Target, a death-on-curing family toxin of a type II toxin-antitoxin system from Paracoccaceae: MILPDAATLRIFHDAQLKRFGGAPGLRDPGLLEAAVGRVHSALAYVEMDAVEAAAMLCHAVLKNHAFVDGNKRTAYGALVMVLAGNGLRLKAGDMEIADMILTAAGSQDGHDVIADWLRPRVDAR

Starting design, an 82-residue minibinder: MKKFTSEEYDKIFKEFYKKNKKKMGLSKKDFKEFLKLFKELEKKLTDKELNAIVAFFKNVVKGKEDLKNFINFLKEFLKFFE

This is the structural model for those sequences.
């Protein structure tokens, strides 16, 4: 399974800030490493498909607030990159995905809600 | 902290390909596409960031499908630099 590490997510975050703006910086590098590390550890102990892994990583980035700005856009990127990197295509428009991310950001739901949203919208590439 | 030239990155990936192509079933077509995408990264990323991508590649590419999947990952990654 292709799952980005914290270093890769930082690269993506920094790149999207240059394009879309926002305050730079990583508020707590330890929080990001821990959040990403939990997803990687879960893969070692629990049967998890690429949809669940994408949802869990997206949720981790979204809820840990490791970056000063751009957490939602980084969560979006993590989602799309994991799906593509594991042979899946998301059948949803960019605005539909962004709306789901915004709703998840304001919710206390776990990553399972994101996974449930993804499953009817994903097919094999 | 070691800085690599574009030629040195090519050498790293070509050695990886030569060593692993038979046991992993790596496609030459896909490998050439990967190299092309990595050249685009060289235009966008710092040496430190490129080295992180090299490490990520070596860690996750273990077979033919992994290389195809990594190409798709990079294509999505590069869209955010456009």

The site is a largely nonpolar patch of the target. It comprises the N-terminal loop (Ile2 to Asp5), the helix that follows (Ala7 to Phe20), and a helical stretch from Tyr76 to Asn86. The binder faces it mainly with helices 3 and 4. All structures and changes in binding described here are computed, and none is confirmed by measurement. Each mutant is compared with the parent sequence, the best design up to that point.

The first mutant has glutamine in place of Phe56, a helix 3 residue that rests on the target's Leu3, Pro4 and Thr8. The change is predicted to be about neutral. Gln56 hydrogen-bonds to Thr8 and the backbone of Leu3, which may compensate for the missing ring. The parent sequence is retained.

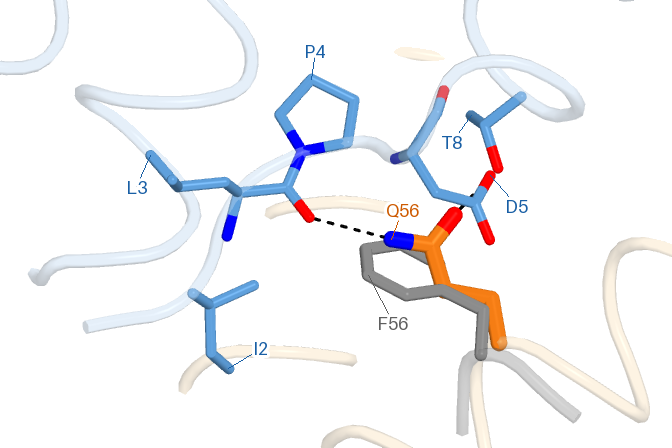
Glutamine in place of Phe56 beside target Leu3, Pro4 and Thr8, with the old side chain gray, the new one orange and target residues blue. These views use one predicted model apiece and draw its polar contacts as dashes; the text goes by what most predictions agree on, which may be fewer bonds.

The next mutant has isoleucine in place of both Phe56 and Phe73. The latter, on helix 4, contacts the target's Ile2, Pro4, Thr8 and Met81. For this variant, the predicted strength of binding shrinks sharply, and neither substitution is kept. The binder cannot be placed with confidence, so its contacts are unknown. Two shorter, branched side chains may leave the surface around target Pro4 poorly covered.

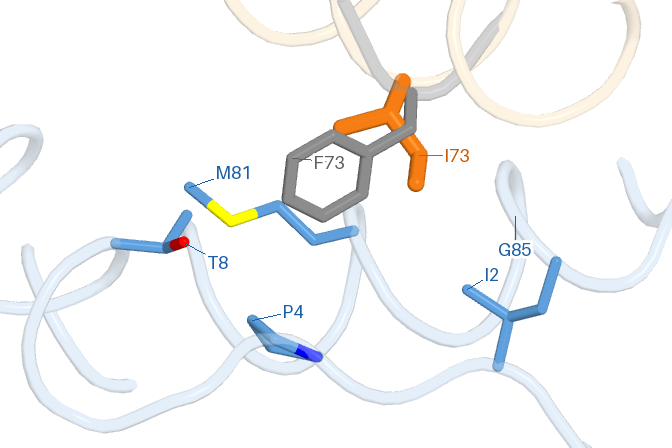
Isoleucine in place of Phe73, with target Ile2, Pro4, Thr8 and Met81.

Histidine is tested in place of Phe80, which lies on helix 4 against the target's Phe12 and Gly77. The variant shows improved predicted binding and becomes the parent sequence. His80 still touches Phe12, reaches target Tyr76, and forms a backbone hydrogen bond with target Gln16. A smaller, more polar ring may fit better where the nonpolar patch meets polar groups.

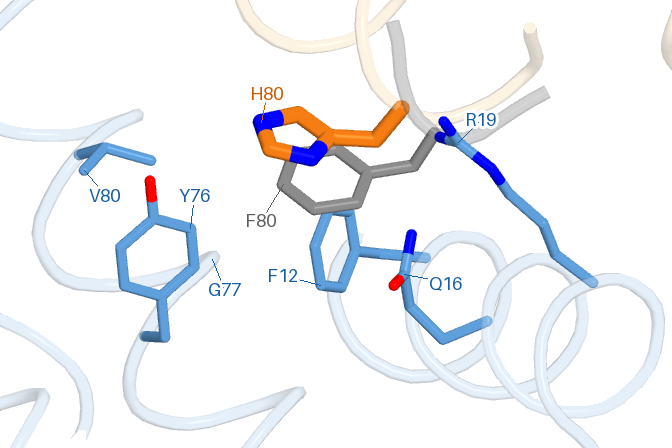
Histidine in place of Phe80, with target Phe12, Gln16, Tyr76 and Gly77.

Asparagine is introduced in place of Phe56, which in this parent covers the target's Leu3, Pro4 and Asp5. The prediction is a worse binder, and the mutant is set aside. Asn56 only grazes the target, and binder Ile53 loses contact with target Ile11. Being shorter than glutamine, asparagine may be unable to replace the ring's packing with hydrogen bonds.

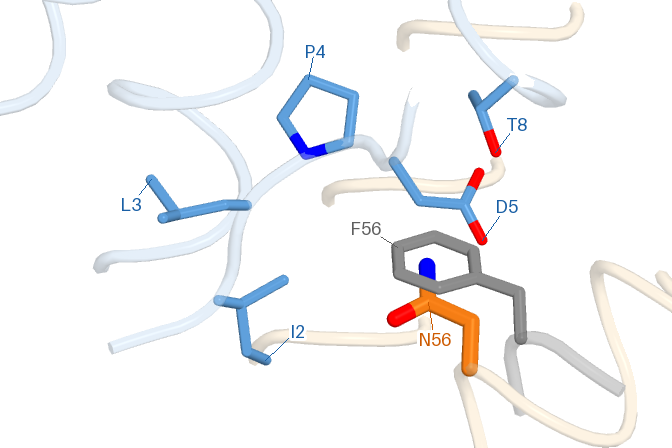
Asparagine in place of Phe56, with target Leu3, Pro4, Asp5 and Thr8.

Another mutant has methionine in place of Phe73, the ring contacting target Ile2, Pro4, Thr8 and Met81. Binding is expected to persist at about the same strength, and the parent sequence stands. Met73 retains these partners except Thr8, suggesting that a long, flexible nonpolar chain can do the work of the ring.

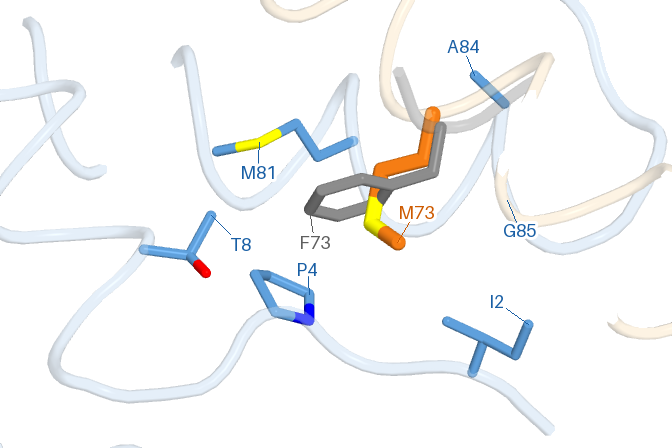
Methionine in place of Phe73, with target Ile2, Pro4, Thr8 and Met81.

Aspartate is tested in place of Glu76, which extends from helix 4 across the target's Val80, Met81 and Ala84. The variant shows greatly reduced predicted binding and is discarded. No reliable arrangement of the complex emerges, so any explanation is tentative. The shorter side chain may hold its charge against nonpolar surface, and aspartate also favors helices less than glutamate does.

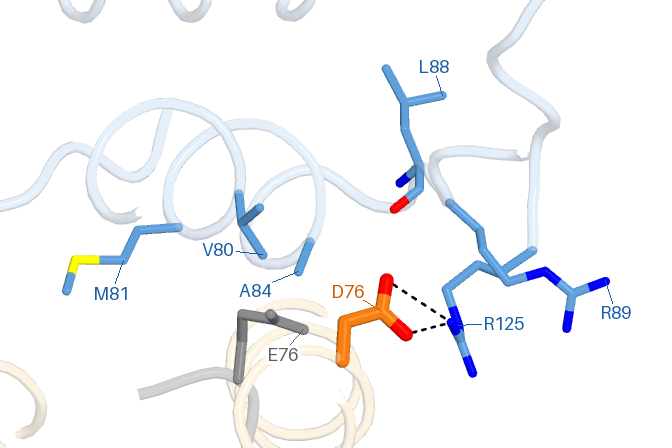
Aspartate in place of Glu76, with target Val80, Met81 and Ala84.

The next substitution is tryptophan in place of Phe56, over target Leu3, Pro4 and Asp5. It is predicted to make a worse binder and is not adopted. Trp56 keeps these contacts, adds target Ile2 and hydrogen-bonds to the Leu3 backbone, so its own contacts do not explain the result. Its bulk may shift helix 4, where Asn69 loses target Ile2 and Glu76 loses target Met81.

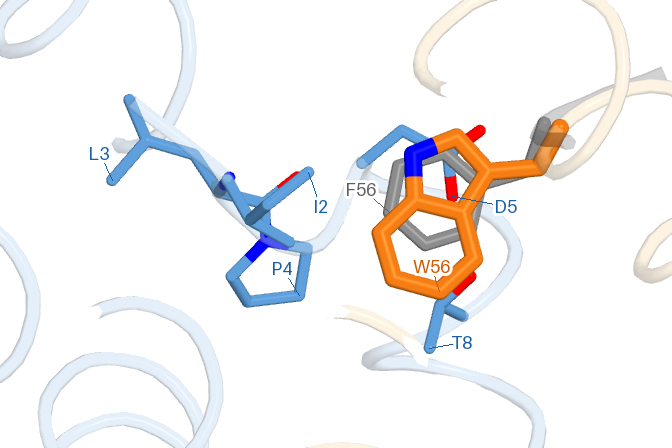
Tryptophan in place of Phe56, with target Ile2, Leu3, Pro4 and Asp5.

A double mutant on helix 3 has lysine in place of Ala52 and serine in place of Val60. The alanine scarcely reaches target Ala7 and Ile11, while the valine lies against target Ile2. For this variant, the computed strength of binding grows, and both substitutions enter the parent sequence. Lys52 rests on Ala7, whereas Ser60 only brushes Ile2. The lysine's long hydrocarbon stem may add useful packing, but neither substitution is tested alone.

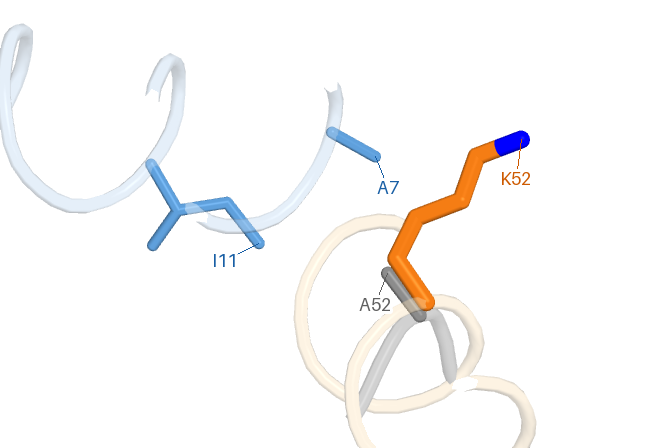
Lysine in place of Ala52, with target Ala7 and Ile11.

On helix 4, isoleucine in place of Phe77 is combined with serine in place of His80. The phenylalanine contacts target Ile11, Phe12 and Met81, and the histidine contacts target Phe12 and Tyr76, with a backbone hydrogen bond to Arg19 in this parent. The variant shows much weaker predicted binding and is dropped. Ile77 packs only against target Thr8, Ser80 only against Phe12, and binder Phe56 leaves target Leu3 and Pro4. Shrinking both residues probably leaves the center of the interface underfilled.

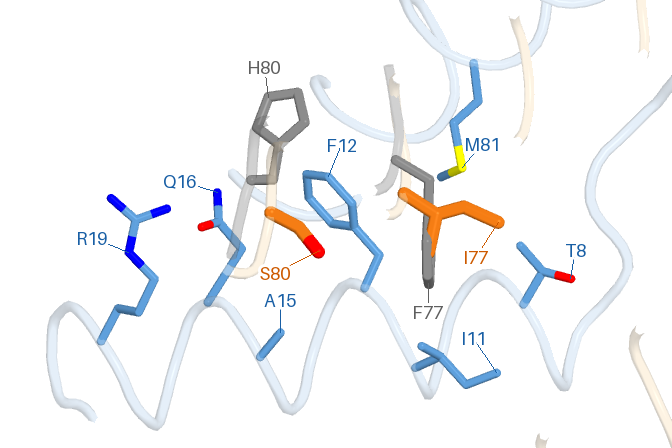
Isoleucine in place of Phe77 and serine in place of His80, with target Thr8, Ile11, Phe12 and Met81.

Isoleucine is tested in place of Phe81, which touches target Ala15 from the end of helix 4. The prediction is a better binder, and this becomes the parent sequence. Ile81 contacts the target's Phe12 and Gln16 as well as Ala15. The compact side chain appears to settle more closely against the target helix, although Lys52 loses target Ala7 and His80 loses its bond to target Arg19.

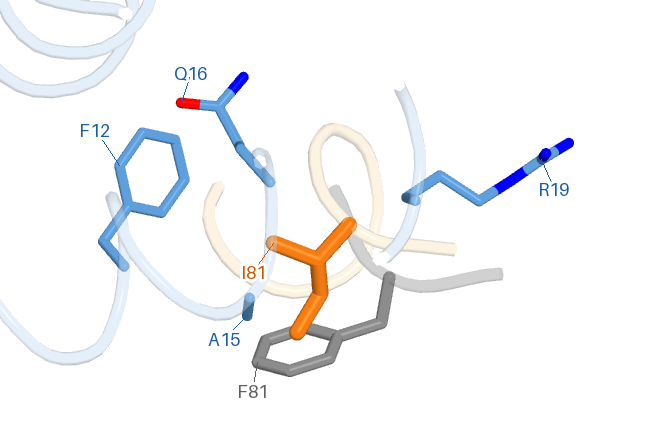
Isoleucine in place of Phe81, with target Phe12, Ala15 and Gln16.

The next mutant has histidine in place of Ile53, which contacts target Ile11 from helix 3, and valine in place of Asn72, which contacts target Ala84 from helix 4. Its predicted strength of binding falls steeply, and the parent is retained. Val72 keeps Ala84 and adds target Arg125, but His53 makes little contact, and binder Leu45 and Lys52 also lose Ile11. Disruption of the nonpolar cluster around Ile11 is a plausible cause, though the valine may contribute.

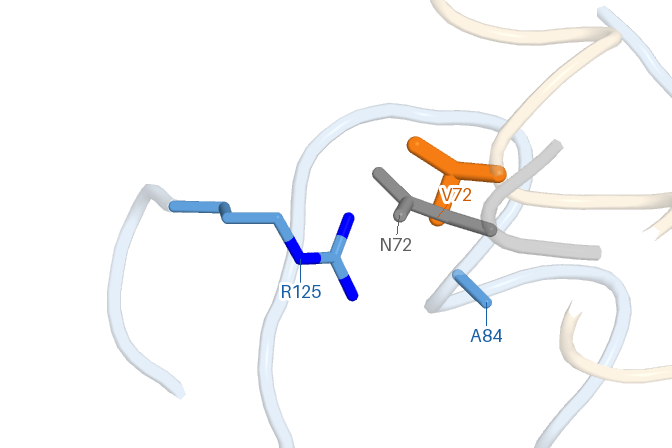
Valine in place of Asn72, with target Ala84 and Arg125.

Tyrosine is introduced in place of both Phe70, a helix 4 residue touching target Ile2, and Phe77, which contacts target Ile11, Phe12 and Met81. The variant shows markedly reduced binding in the prediction and is not kept. Tyr70 is nearly out of contact with Ile2, while Tyr77 loses Ile11 and hydrogen-bonds to the Phe12 backbone. That bond may not repay the cost of burying a hydroxyl in nonpolar surroundings.

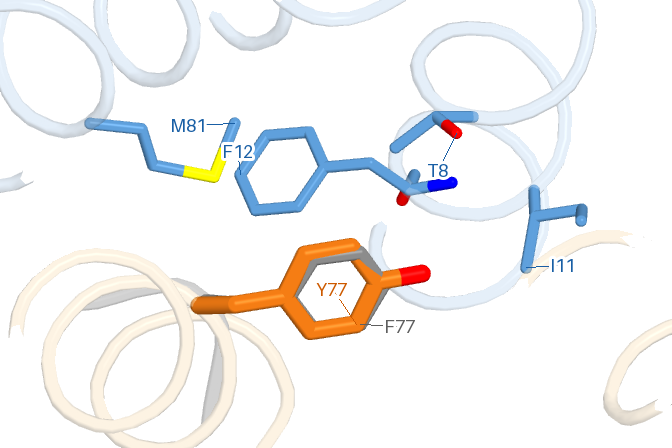
Tyrosine in place of Phe77, with target Ile11, Phe12 and Met81.

Leucine is tested in place of Asn69, which sits on helix 4 against the target's Ile2, Gly85 and Asn86. The mutant is predicted to be a worse binder and is set aside. Leu69 touches the same residues, so the contacts offer no clear explanation. An amide may simply suit the exposed backbone at this helix end better than a hydrocarbon does.

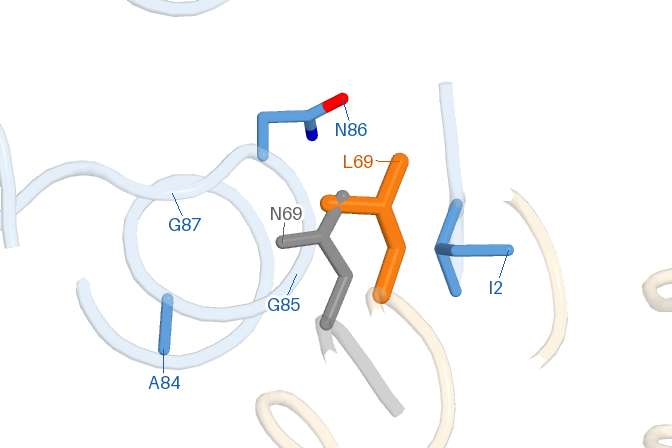
Leucine in place of Asn69, with target Ile2, Gly85 and Asn86.

Another mutant combines alanine in place of Leu45, a loop residue touching target Ile11, with methionine in place of Phe70, next to target Ile2. The computed strength of binding shrinks greatly, and both substitutions are discarded. Met70 maintains contact with Ile2, but Ala45 has no stable partner on the target, and binder Lys52 loses Ile11. Uncovering Ile11 may be responsible, although either substitution could also loosen the binder's own core.

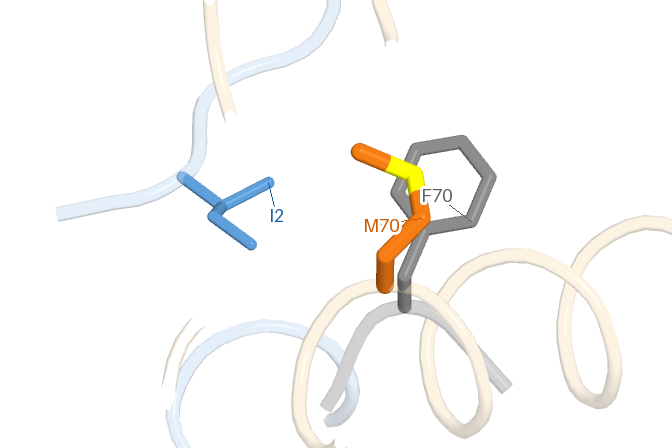
Methionine in place of Phe70, with target Ile2.

Alanine in place of Glu76 is paired with methionine in place of His80. The glutamate lies across target Val80, Met81 and Ala84, and the histidine touches target Phe12, Tyr76 and Val80. The variant shows improved predicted binding and becomes the parent sequence. Ala76 packs only against target Met81, while Met80 keeps the histidine's partners, adds target Gly77 and Met81, and forms a backbone hydrogen bond with Gln16. Removing a charge from nonpolar surface and filling the adjacent space with a flexible chain may both help, but their effects are not separated.

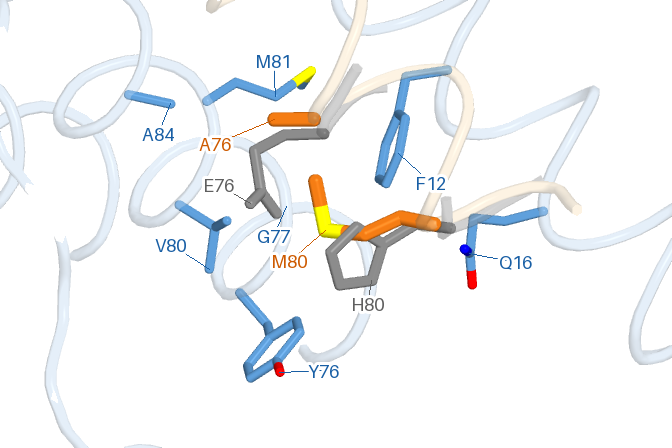
Alanine in place of Glu76 and methionine in place of His80, with target Phe12, Tyr76, Gly77, Val80 and Met81.

Asparagine in place of Phe56 is tested again in this parent, where the ring covers target Leu3, Pro4 and Thr8. The prediction is a far worse binder, and the phenylalanine stays. Asn56 makes only glancing contact with target Leu3 and Asp5. Binder Lys52 and Ile53 both lose target Ile11, suggesting that position 56 helps seat helix 3.

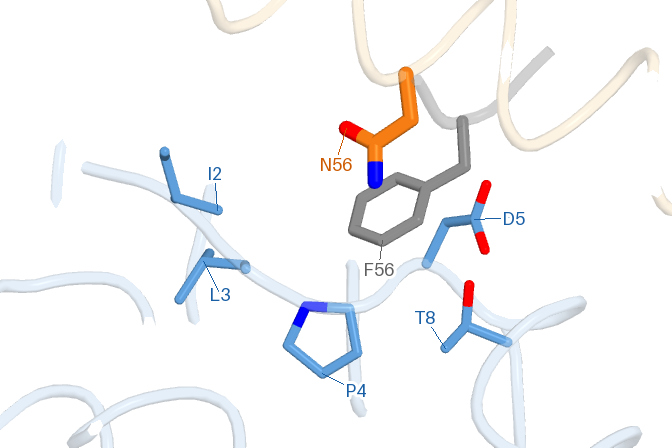
Asparagine in place of Phe56, with target Leu3, Pro4, Asp5 and Thr8.

Tyrosine in place of Phe70, beside target Ile2, is next examined alone. The predicted strength of binding holds roughly steady, and the parent is retained. Tyr70 hardly touches Ile2, so that contact appears dispensable. This points to Tyr77 as the likelier cause of the earlier double mutant's decline, although the parent sequences differ.

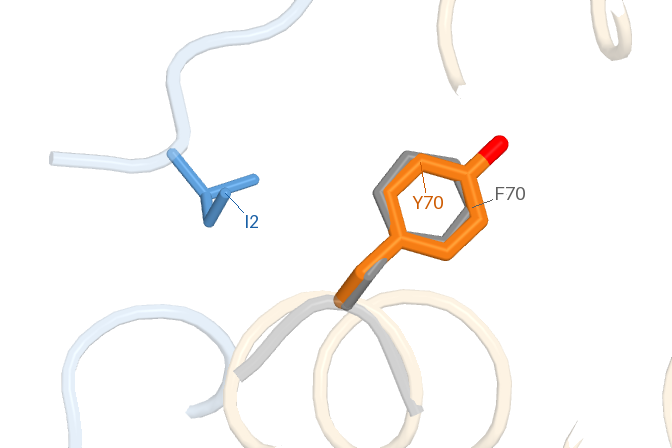
Tyrosine in place of Phe70, with target Ile2.

Lysine is tested in place of Thr46, a loop residue with no persistent target contact. The variant shows essentially unchanged predicted binding and is not adopted. Lys46 also stays clear of the target, which probably explains the lack of effect.

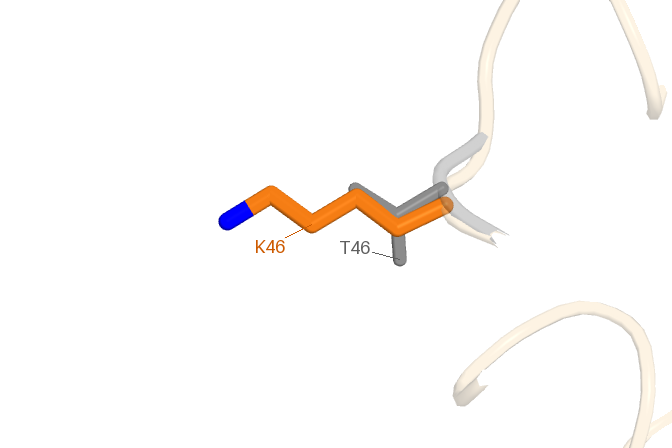
Lysine in place of Thr46, with no target residue near enough to be drawn.

The best design overall carries Lys52, Ser60, Ala76, Met80 and Ile81. It is predicted to bind far better than the starting design, with a confidently modelled interface.

Final sequence: MKKFTSEEYDKIFKEFYKKNKKKMGLSKKDFKEFLKLFKELEKKLTDKELNKIVAFFKNSVKGKEDLKNFINFLKAFLKMIE

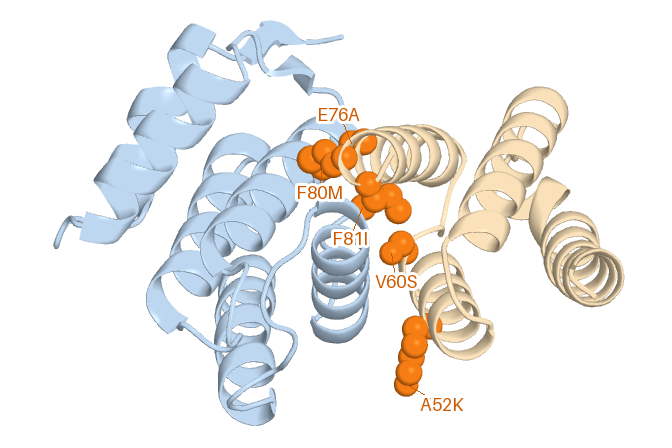
The final complex, with the target pale blue, the binder pale orange and side chains that differ from the start as orange spheres.

The predictions favor close, mostly nonpolar packing against this target. At the center, binder Phe77 spans target Ile11, Phe12 and Met81, while binder Leu45 and Ile53 help cover Ile11. Mutants altering these positions fare badly, though each carries a second substitution. Around target Phe12 and Ala15, the favored arrangement is a flexible methionine at binder position 80, paired with alanine at 76, and a compact isoleucine at 81. At the target's N-terminal loop, binder position 56 accepts phenylalanine or a hydrogen-bonding glutamine, and position 73 accepts phenylalanine or methionine. Lysine at 52 is favored together with serine at 60, while positions 46 and 70 tolerate lysine and tyrosine, respectively.

The predictions argue against asparagine or tryptophan at binder position 56, aspartate at 76, leucine at 69 and probably tyrosine at 77. They also disfavor shortening two central side chains together, or thinning the nonpolar cover over target Ile11.